The target is the protein component of ribonuclease P from Katanobacteria.

Target sequence: MLPRQYRLTDDYDYRRVRRLGKIYQTPFFIISFAPSKDPKSIRFGFIVSKKIDKRAVIRNRVTRLMREMVSLSINNIPLGFDFVFIAKARMLNADLSLIKSAFSSFLTSFR

Starting minibinder: MKSKKEKIDFIIELIKKAAPKLSKELIDKVVKELENDDELLKEIYEDAKEISPEDDKDAHKNFLANLTAFDDLFEDVYKAANKILK

In silico complex, binder last:
């Protein structure tokens, strides 16, 4: 789904984005984002707390849902940024259509 | 090295940096939530330990905003903090 080059993998980058990035609130997740060092790159990280659900199967499903949301929207997302998505409890009952709509609202404000 | 109480006290210090006029009632609710949920405390402290009380206000504000992902109590805290910015 989301190719490996689009994945934020380094703990340092997750902390940088979460600590110093700009924040956009949605009912389903927080979007933290900060400029990348490479203006041609775009990377995404996803966090699902055990507080949301203790079962790893459920947390992995939530992560996959957010990854699919990003993958479907990839051509509309500006380059040169790192993004971290932090799930909220409403993701447990969300579907792709609802979260894609929330993400589209973010992308509109970004323009 | 750090006890549970010390971790909670540090987290509360960071919250107060972001929202210095937050009511004692809300602060007490946060303390009670952290005392009763060891996994939550562990997750929040992993984020908090990288932040200095002397960092700029954006870091403290972002810390408070990131807490809203954990449960509705922290959304209430965040809303209260934004209301009392005046």
């Amino acid at each position: 789904m989301l190719p490996r080059q689009y994945r934020l993998t380094d703990d340092y980058d997750y902390r940088r984005v979460r600590r110093l990035g700009k924040i956009y609130q949605t009912p389903f997740f927080i979007i933290s984002f900060a400029p990348s060092k490479d203006p041609k790159s775009i990377r995404f990280g996803f966090i699902v707390s055990k507080k949301i659900d203790k079962r790893a199967v459920i947390r992995n499903r939530v992560t996959r849902l957010m990854r699919e949301m990003v993958s479907l929207s990839i051509n509309n997302i500006p380059l040169g940024f790192d993004f971290v998505f932090i799930a909220k409890a409403r993701m447990l009952n969300a579907d792709l259509s609802l979260i894609k709509s929330a993400f589209s609202s973010f992308l509109t404000s970004f323009r | 090295m750090k006890s549970k109480k010390e971790k909670i006290d540090f987290i509360i210090e960071l919250i107060k940096k972001a929202a210095p006029k937050l009511s004692k009632e809300l602060i007490d609710k946060v303390v009670k939530e952290l005392e009763n949920d060891d996994e939550l405390l562990k997750e929040i402290y992993e984020d908090a330990k990288e932040i200095s009380p002397e960092d700029d206000k954006d870091a403290h504000k972002n810390f408070l905003a990131n807490l809203t992902a954990f449960d509705d109590l922290f959304e209430d805290v965040y809303k209260a903090a934004n209301k009392i910015l005046k």

All structures and binding effects described here were computed, and none was measured.

## Design 1: E50D/F70Y

The first design shortened an acid in binder helix 3 and added a hydroxyl to a ring in helix 4. The starting binder could not be placed reliably on the target, so the old residues had no contacts to read. The pair was predicted to be beneficial and became the incumbent. D50 made a backbone hydrogen bond to target R19, while Y70 lay against target S49 and K51. Tyrosine plausibly suited that polar patch, though neither swap was tested alone.

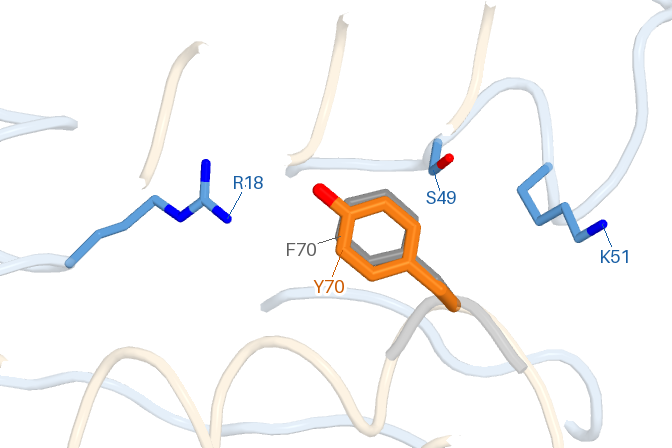
F70Y, with the old side chain in gray, the new one in orange, and target R18, S49 and K51 in blue. In every panel, a dashed line is a polar contact in that particular model; the text follows the consensus of the predictions, so the two can differ.

## Design 2: T68S

T68, in binder helix 4, hydrogen-bonded to target Q25. Removing its methyl group gave a predicted gain, and the swap was carried forward. Serine kept the bond, and binder N66 and A69 settled against target I86 and I30, respectively, although the links from binder D50 to target R19 and binder E75 to target K88 lapsed. The smaller side chain may have let the helix sit closer to the target's strands.

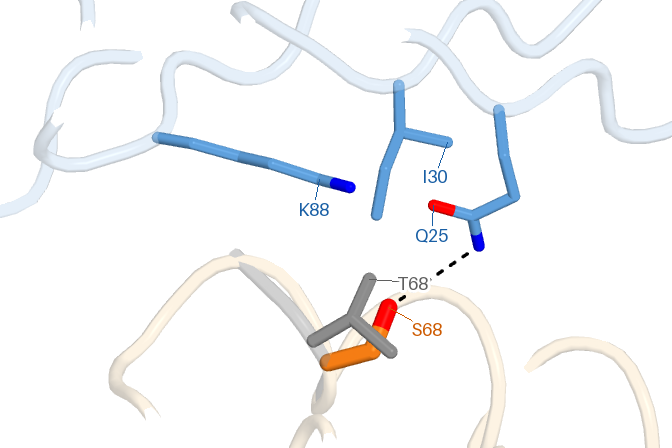
T68S beside target Q25, I30 and K88.

## Design 3: N66D/E75S

Binder N66, in helix 4, hydrogen-bonded to the backbone of target R18 and leaned on target I86, whereas E75, in helix 5, only grazed target K88. Swapping both was predicted to weaken binding severely, and the incumbent stayed. No dependable binding geometry remained. Aspartate cannot donate a hydrogen bond as the amide does, and would put charge beside a hydrophobic residue, so N66D seemed the likelier cause, without clearing E75S.

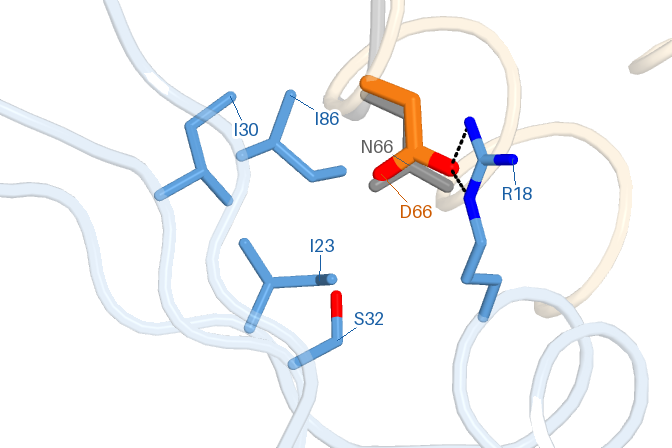
N66D among target R18, I23, I30, S32 and I86.

## Design 4: Y70E

Glutamate replaced the helix 4 tyrosine that rested on target S49 and K51. By the model, this design was far less likely to bind, and it was dropped. The binder no longer docked convincingly. An acid near a lysine might look attractive, but charge apparently could not substitute for the ring's broad packing surface.

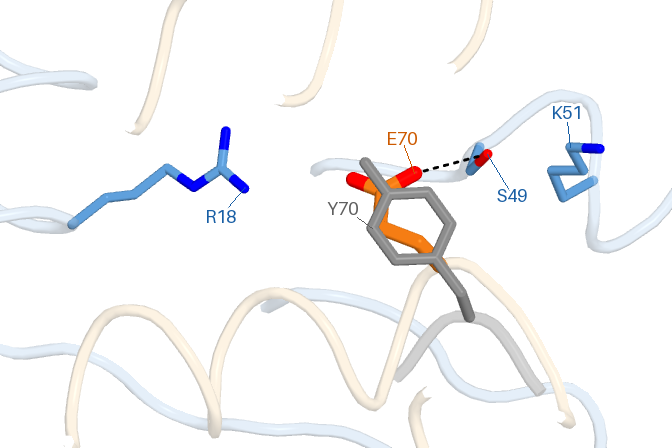
Y70E with target R18, S49 and K51.

## Design 5: Y78D

Y78, in binder helix 5, lay against Q25 on a target strand. Its replacement by aspartate was a predicted loss, so the tyrosine stayed. The short acid only brushed target Q25, probably lacking the reach and flat face with which the ring had covered that glutamine.

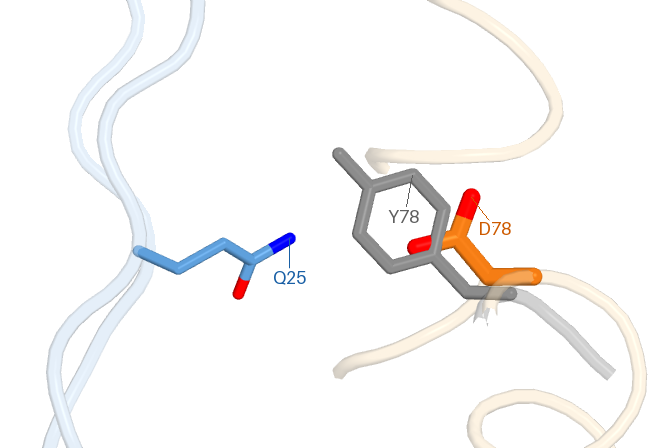
Y78D next to target Q25.

## Design 6: E39P/A65E/E75D

Of these binder residues, A65 in helix 4 sat against target I23, while E39 in helix 3 and E75 in helix 5 merely skimmed target K50 and K88, respectively. The combination was predicted to be strongly deleterious and was discarded. The complex lost its defined arrangement. Forcing a larger, charged side chain against isoleucine was a plausible cause, but proline could also have disturbed helix 3, and the swaps' effects could not be separated.

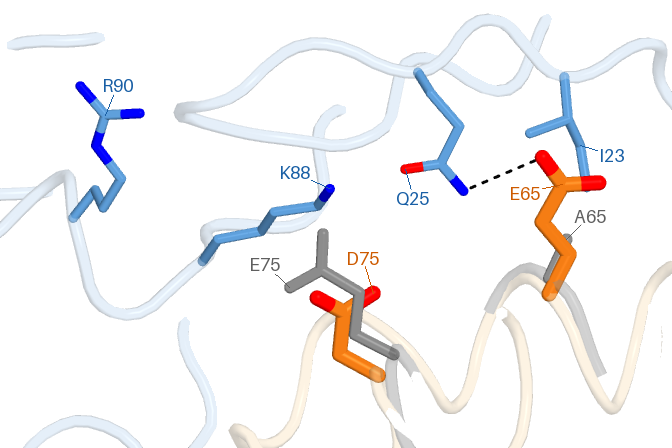
A65E and E75D with target I23, Q25, K88 and R90.

## Design 7: E39D/I51Y/A59I

Binder E39 had only marginal contact with target K50, as did the binder's loop residue I51 with target R19. A59, in helix 4, already rested on that arginine. Together the swaps were predicted to boost binding greatly, making this the incumbent.

Y51 now lay against target R19, I59 spanned target R19 and L20, and D39 just reached target K54. Binder D50 met target R15 and recovered its backbone bond to R19, and binder E75 again paired with target K88. Fuller packing around the arginine's long side chain probably helped, though no single swap could be credited.

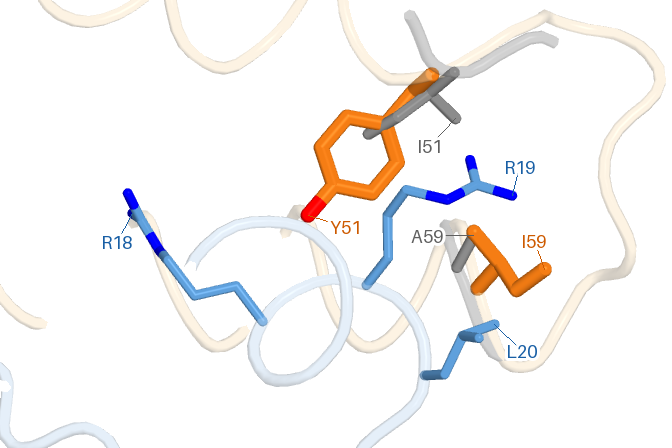
A59I and I51Y near target R18, R19 and L20.

## Design 8: I59Y

The new helix 4 isoleucine, in contact with target R19 and L20, was enlarged to tyrosine. This was predicted to diminish binding, and I59 was retained. The ring kept target L20 but left R19, and the binder also lost D50's backbone bond to target R19 and E75's salt bridge to target K88. Tyrosine may have been bulky enough to shift the binder's seating.

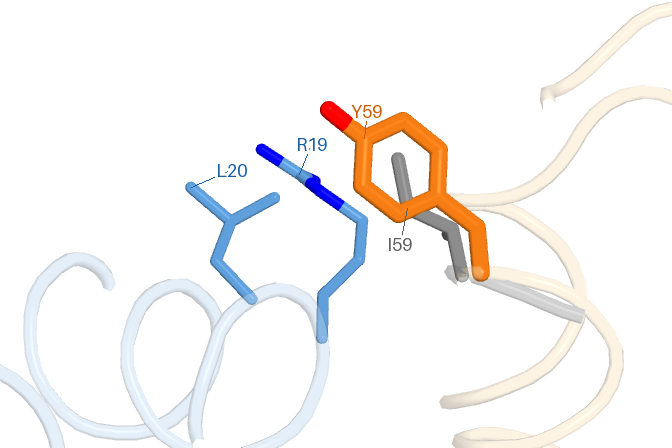
I59Y alongside target R19 and L20.

## Design 9: D71Q

D71, in the binder loop after helix 4, both lay against target K51 and formed a salt bridge with it. A neutral glutamine there produced a large predicted loss and was not kept. Q71 hardly met the lysine, binder E33 lost its own salt bridge to it, and binder N66 came off target I86. The aspartate's charge appeared to hold the lysine in place for the surrounding interface.

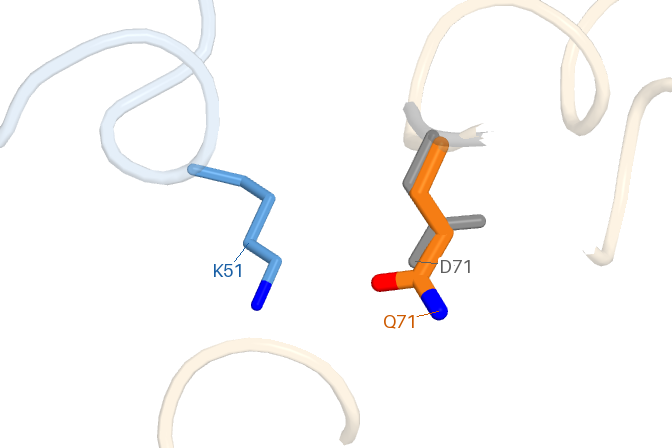
D71Q and target K51.

## Design 10: D55N/Y70G

This design neutralized D55, a binder loop residue salt-bridged to target R19, and removed the ring that covered target S49 and K51. Binding became much less likely by the model, leaving the incumbent in place. No trustworthy placement emerged. Each swap took away the chemistry behind an existing contact, and glycine may also have loosened helix 4, so either or both could have been responsible.

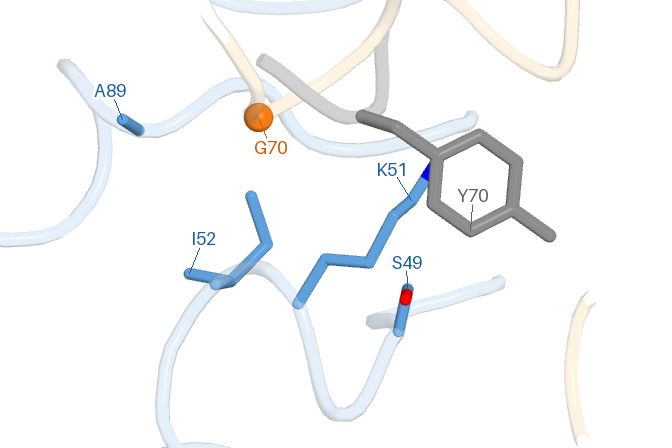
Y70G with target S49, K51, I52 and A89.

## Design 11: D47L

In binder helix 3, D47 formed a salt bridge with target R18. Exchanging it for leucine was predicted to strengthen binding, and this design took over as incumbent. L47 nestled against the same arginine, which gained a hydrogen bond with binder N66. Meanwhile binder I59 slipped off target L20, and binder N62 stopped packing against target R19 and I23. Arginine has a hydrocarbon stalk as well as a charged tip, and leucine plausibly covered the stalk while leaving the tip free for another partner.

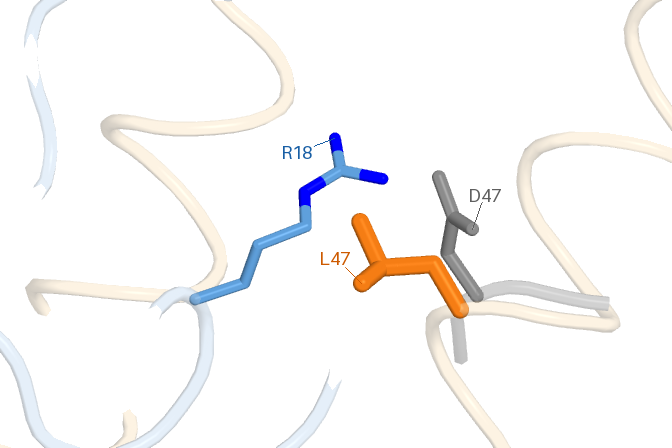
D47L beside target R18.

## Design 12: D50Y/Y78A

Binder D50, in helix 3, packed and formed a salt bridge with target R15, besides its backbone bond to target R19; binder Y78 covered target Q25. The double swap was predicted to be deleterious and was set aside. Y50 preserved the packing and backbone bond but not the charge pair, and A78 made no lasting contact. Either sacrifice might have outweighed the return of binder I59 to target L20, and design 5 had already suggested that the ring at 78 mattered.

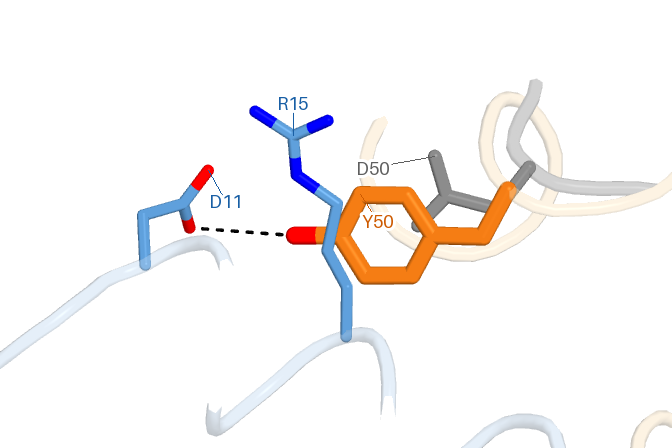
D50Y near target D11 and R15.

## Design 13: D50Y/I59W

Tyrosine again replaced the acid paired with target R15, this time with tryptophan replacing the isoleucine on target R19. The predicted loss was large, and neither swap survived. Y50 contacted target R15 and R18, but W59 found no steady partner. Binder D39 and D56 gained salt bridges to target K54 and R19, while binder L47, D55 and Y70 lost their respective contacts with target R18, R19 and K51. As in design 8, a big ring at 59 may have displaced the binder, although D50Y could have contributed.

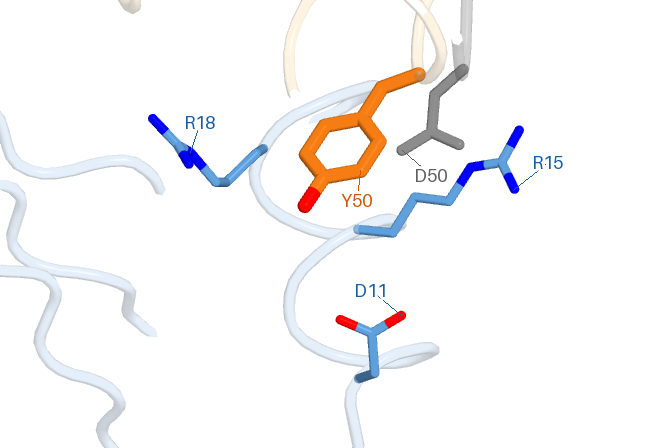
D50Y with target D11, R15 and R18.

## Design 14: D55Q/I59E/S68F

Binder D55 and I59 held target R19 by charge and by packing, and binder S68 hydrogen-bonded to target Q25. Changing all three was predicted to diminish binding sharply, so the incumbent stood. The binder's position became too uncertain to assign contacts. Phenylalanine probably crowded a site where even threonine had fared worse than serine, but disrupting the hold on the arginine was an equally reasonable explanation.

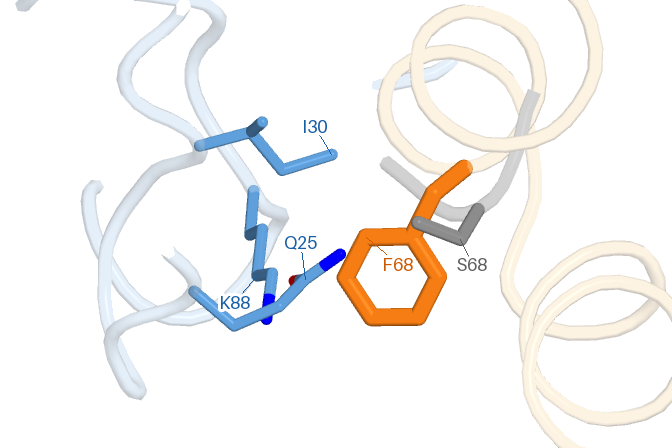
S68F among target Q25, I30 and K88.

## Design 15: E43Y

E43, in binder helix 3, lay against target S49 and hydrogen-bonded to it and to the backbone of target K50. With tyrosine there, the model made binding far less likely, and the swap was rejected. The ring rested on target K50 and K51 without those bonds. Binder I59 and N62 regained some packing, but binder E33 and D50 lost their salt bridges and L47 left target R18. The carboxylate seemed to supply a precise polar anchor that bulk could not replace.

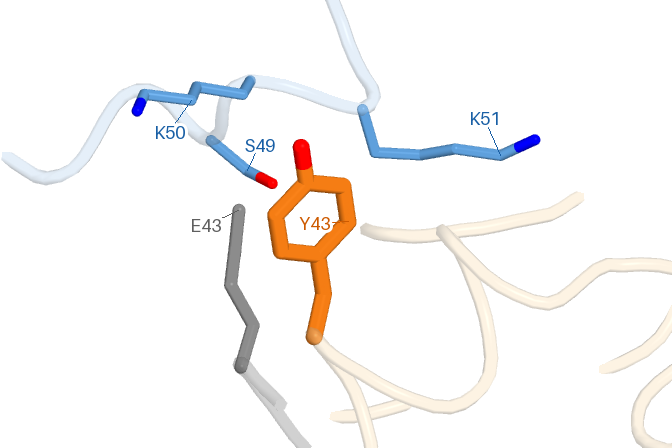
E43Y next to target S49, K50 and K51.

## Design 16: K49E/A80E

Binder K49 in helix 3 and A80 in helix 5, neither in sustained contact with the target, both became glutamate. The result was predicted to be roughly neutral, and the incumbent was kept. Neither acid engaged the target, suggesting that extra negative charge did little without a partner, even against so basic a protein.

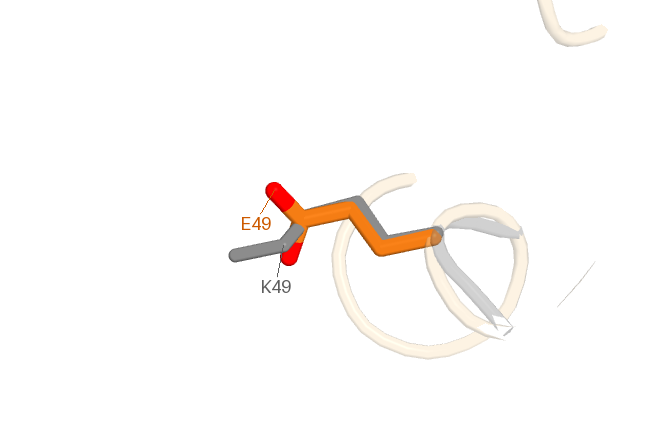
K49E, with no target residue close enough to draw.

## Design 17: Y70N

Asparagine took the place of the helix 4 tyrosine lying on target S49 and K51. The swap was predicted to weaken binding greatly and was not adopted. N70 made only glancing contact with target S49, K51 and I52. Binder L47 also left target R18, although binder I59 and N62 regained target L20 and I23. Consistent with the glutamate and glycine variants, this position appeared to need the ring's surface, which polarity alone did not supply.

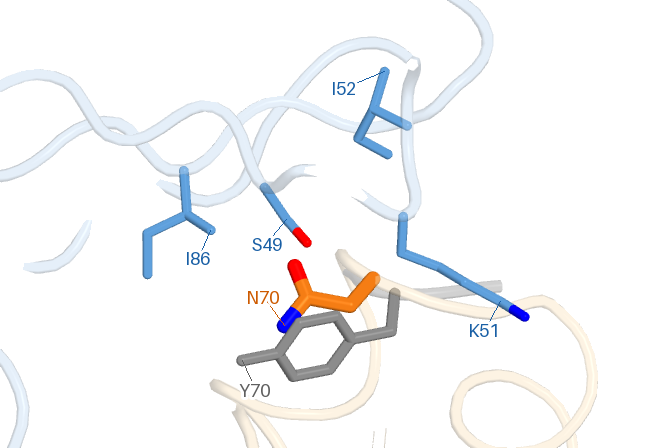
Y70N with target S49, K51, I52 and I86.

## The final design

The best design overall was design 11, which carried E39D/D47L/E50D/I51Y/A59I/T68S/F70Y. It had a confidently modelled interface and, by the model, was far more likely to bind than the start.

Final sequence: MKSKKEKIDFIIELIKKAAPKLSKELIDKVVKELENDDDLLKEIYELAKDYSPEDDKDIHKNFLANLSAYDDLFEDVYKAANKILK

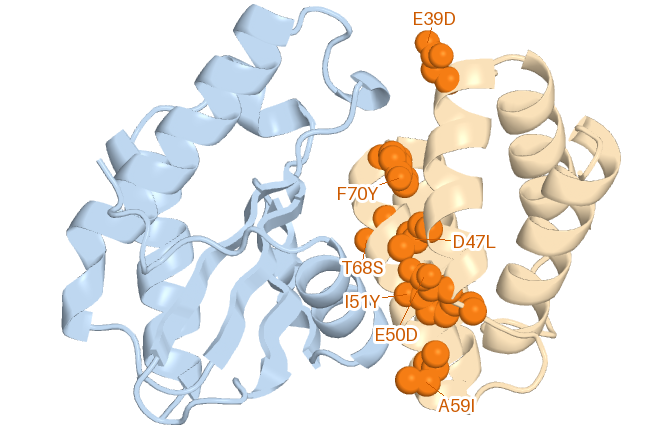
The whole final complex, with the target in pale blue, the binder in pale orange, and side chains that differ from the start as orange spheres.

## What the predictions favored

The predictions favored meeting the target's basic side chains with both well-placed acids and packing surface. Around target S49, K50 and K51, that meant binder E43 for hydrogen bonds, D71 for a salt bridge and Y70 for its ring, each of which was costly to replace alone. Binder E33, D37 and L40 completed the surround of target K51.

Along the target helix bearing R15, R18 and R19, the preferred binder had acids at 50 and 55, leucine at 47, tyrosine at 51 and a mid-sized hydrophobe at 59, with the amides of N62 and N66 bonding to target backbone. Several of these preferences rested on combined swaps, and N62 was never varied. Facing the strand residues I23, Q25, I30 and I86 of the target, the model favored small binder side chains, A65, S68 and A69, with Y78 covering the glutamine.

The changes to avoid, by these predictions, were large rings at binder positions 43 and 59, loss of the rings at 70 and 78, loss of the charge at 71, and probably acids at 65 or 66 and bulk at 68. Acids added away from the interface brought no predicted gain, and at 47, packing against an arginine was favored over a salt bridge to it.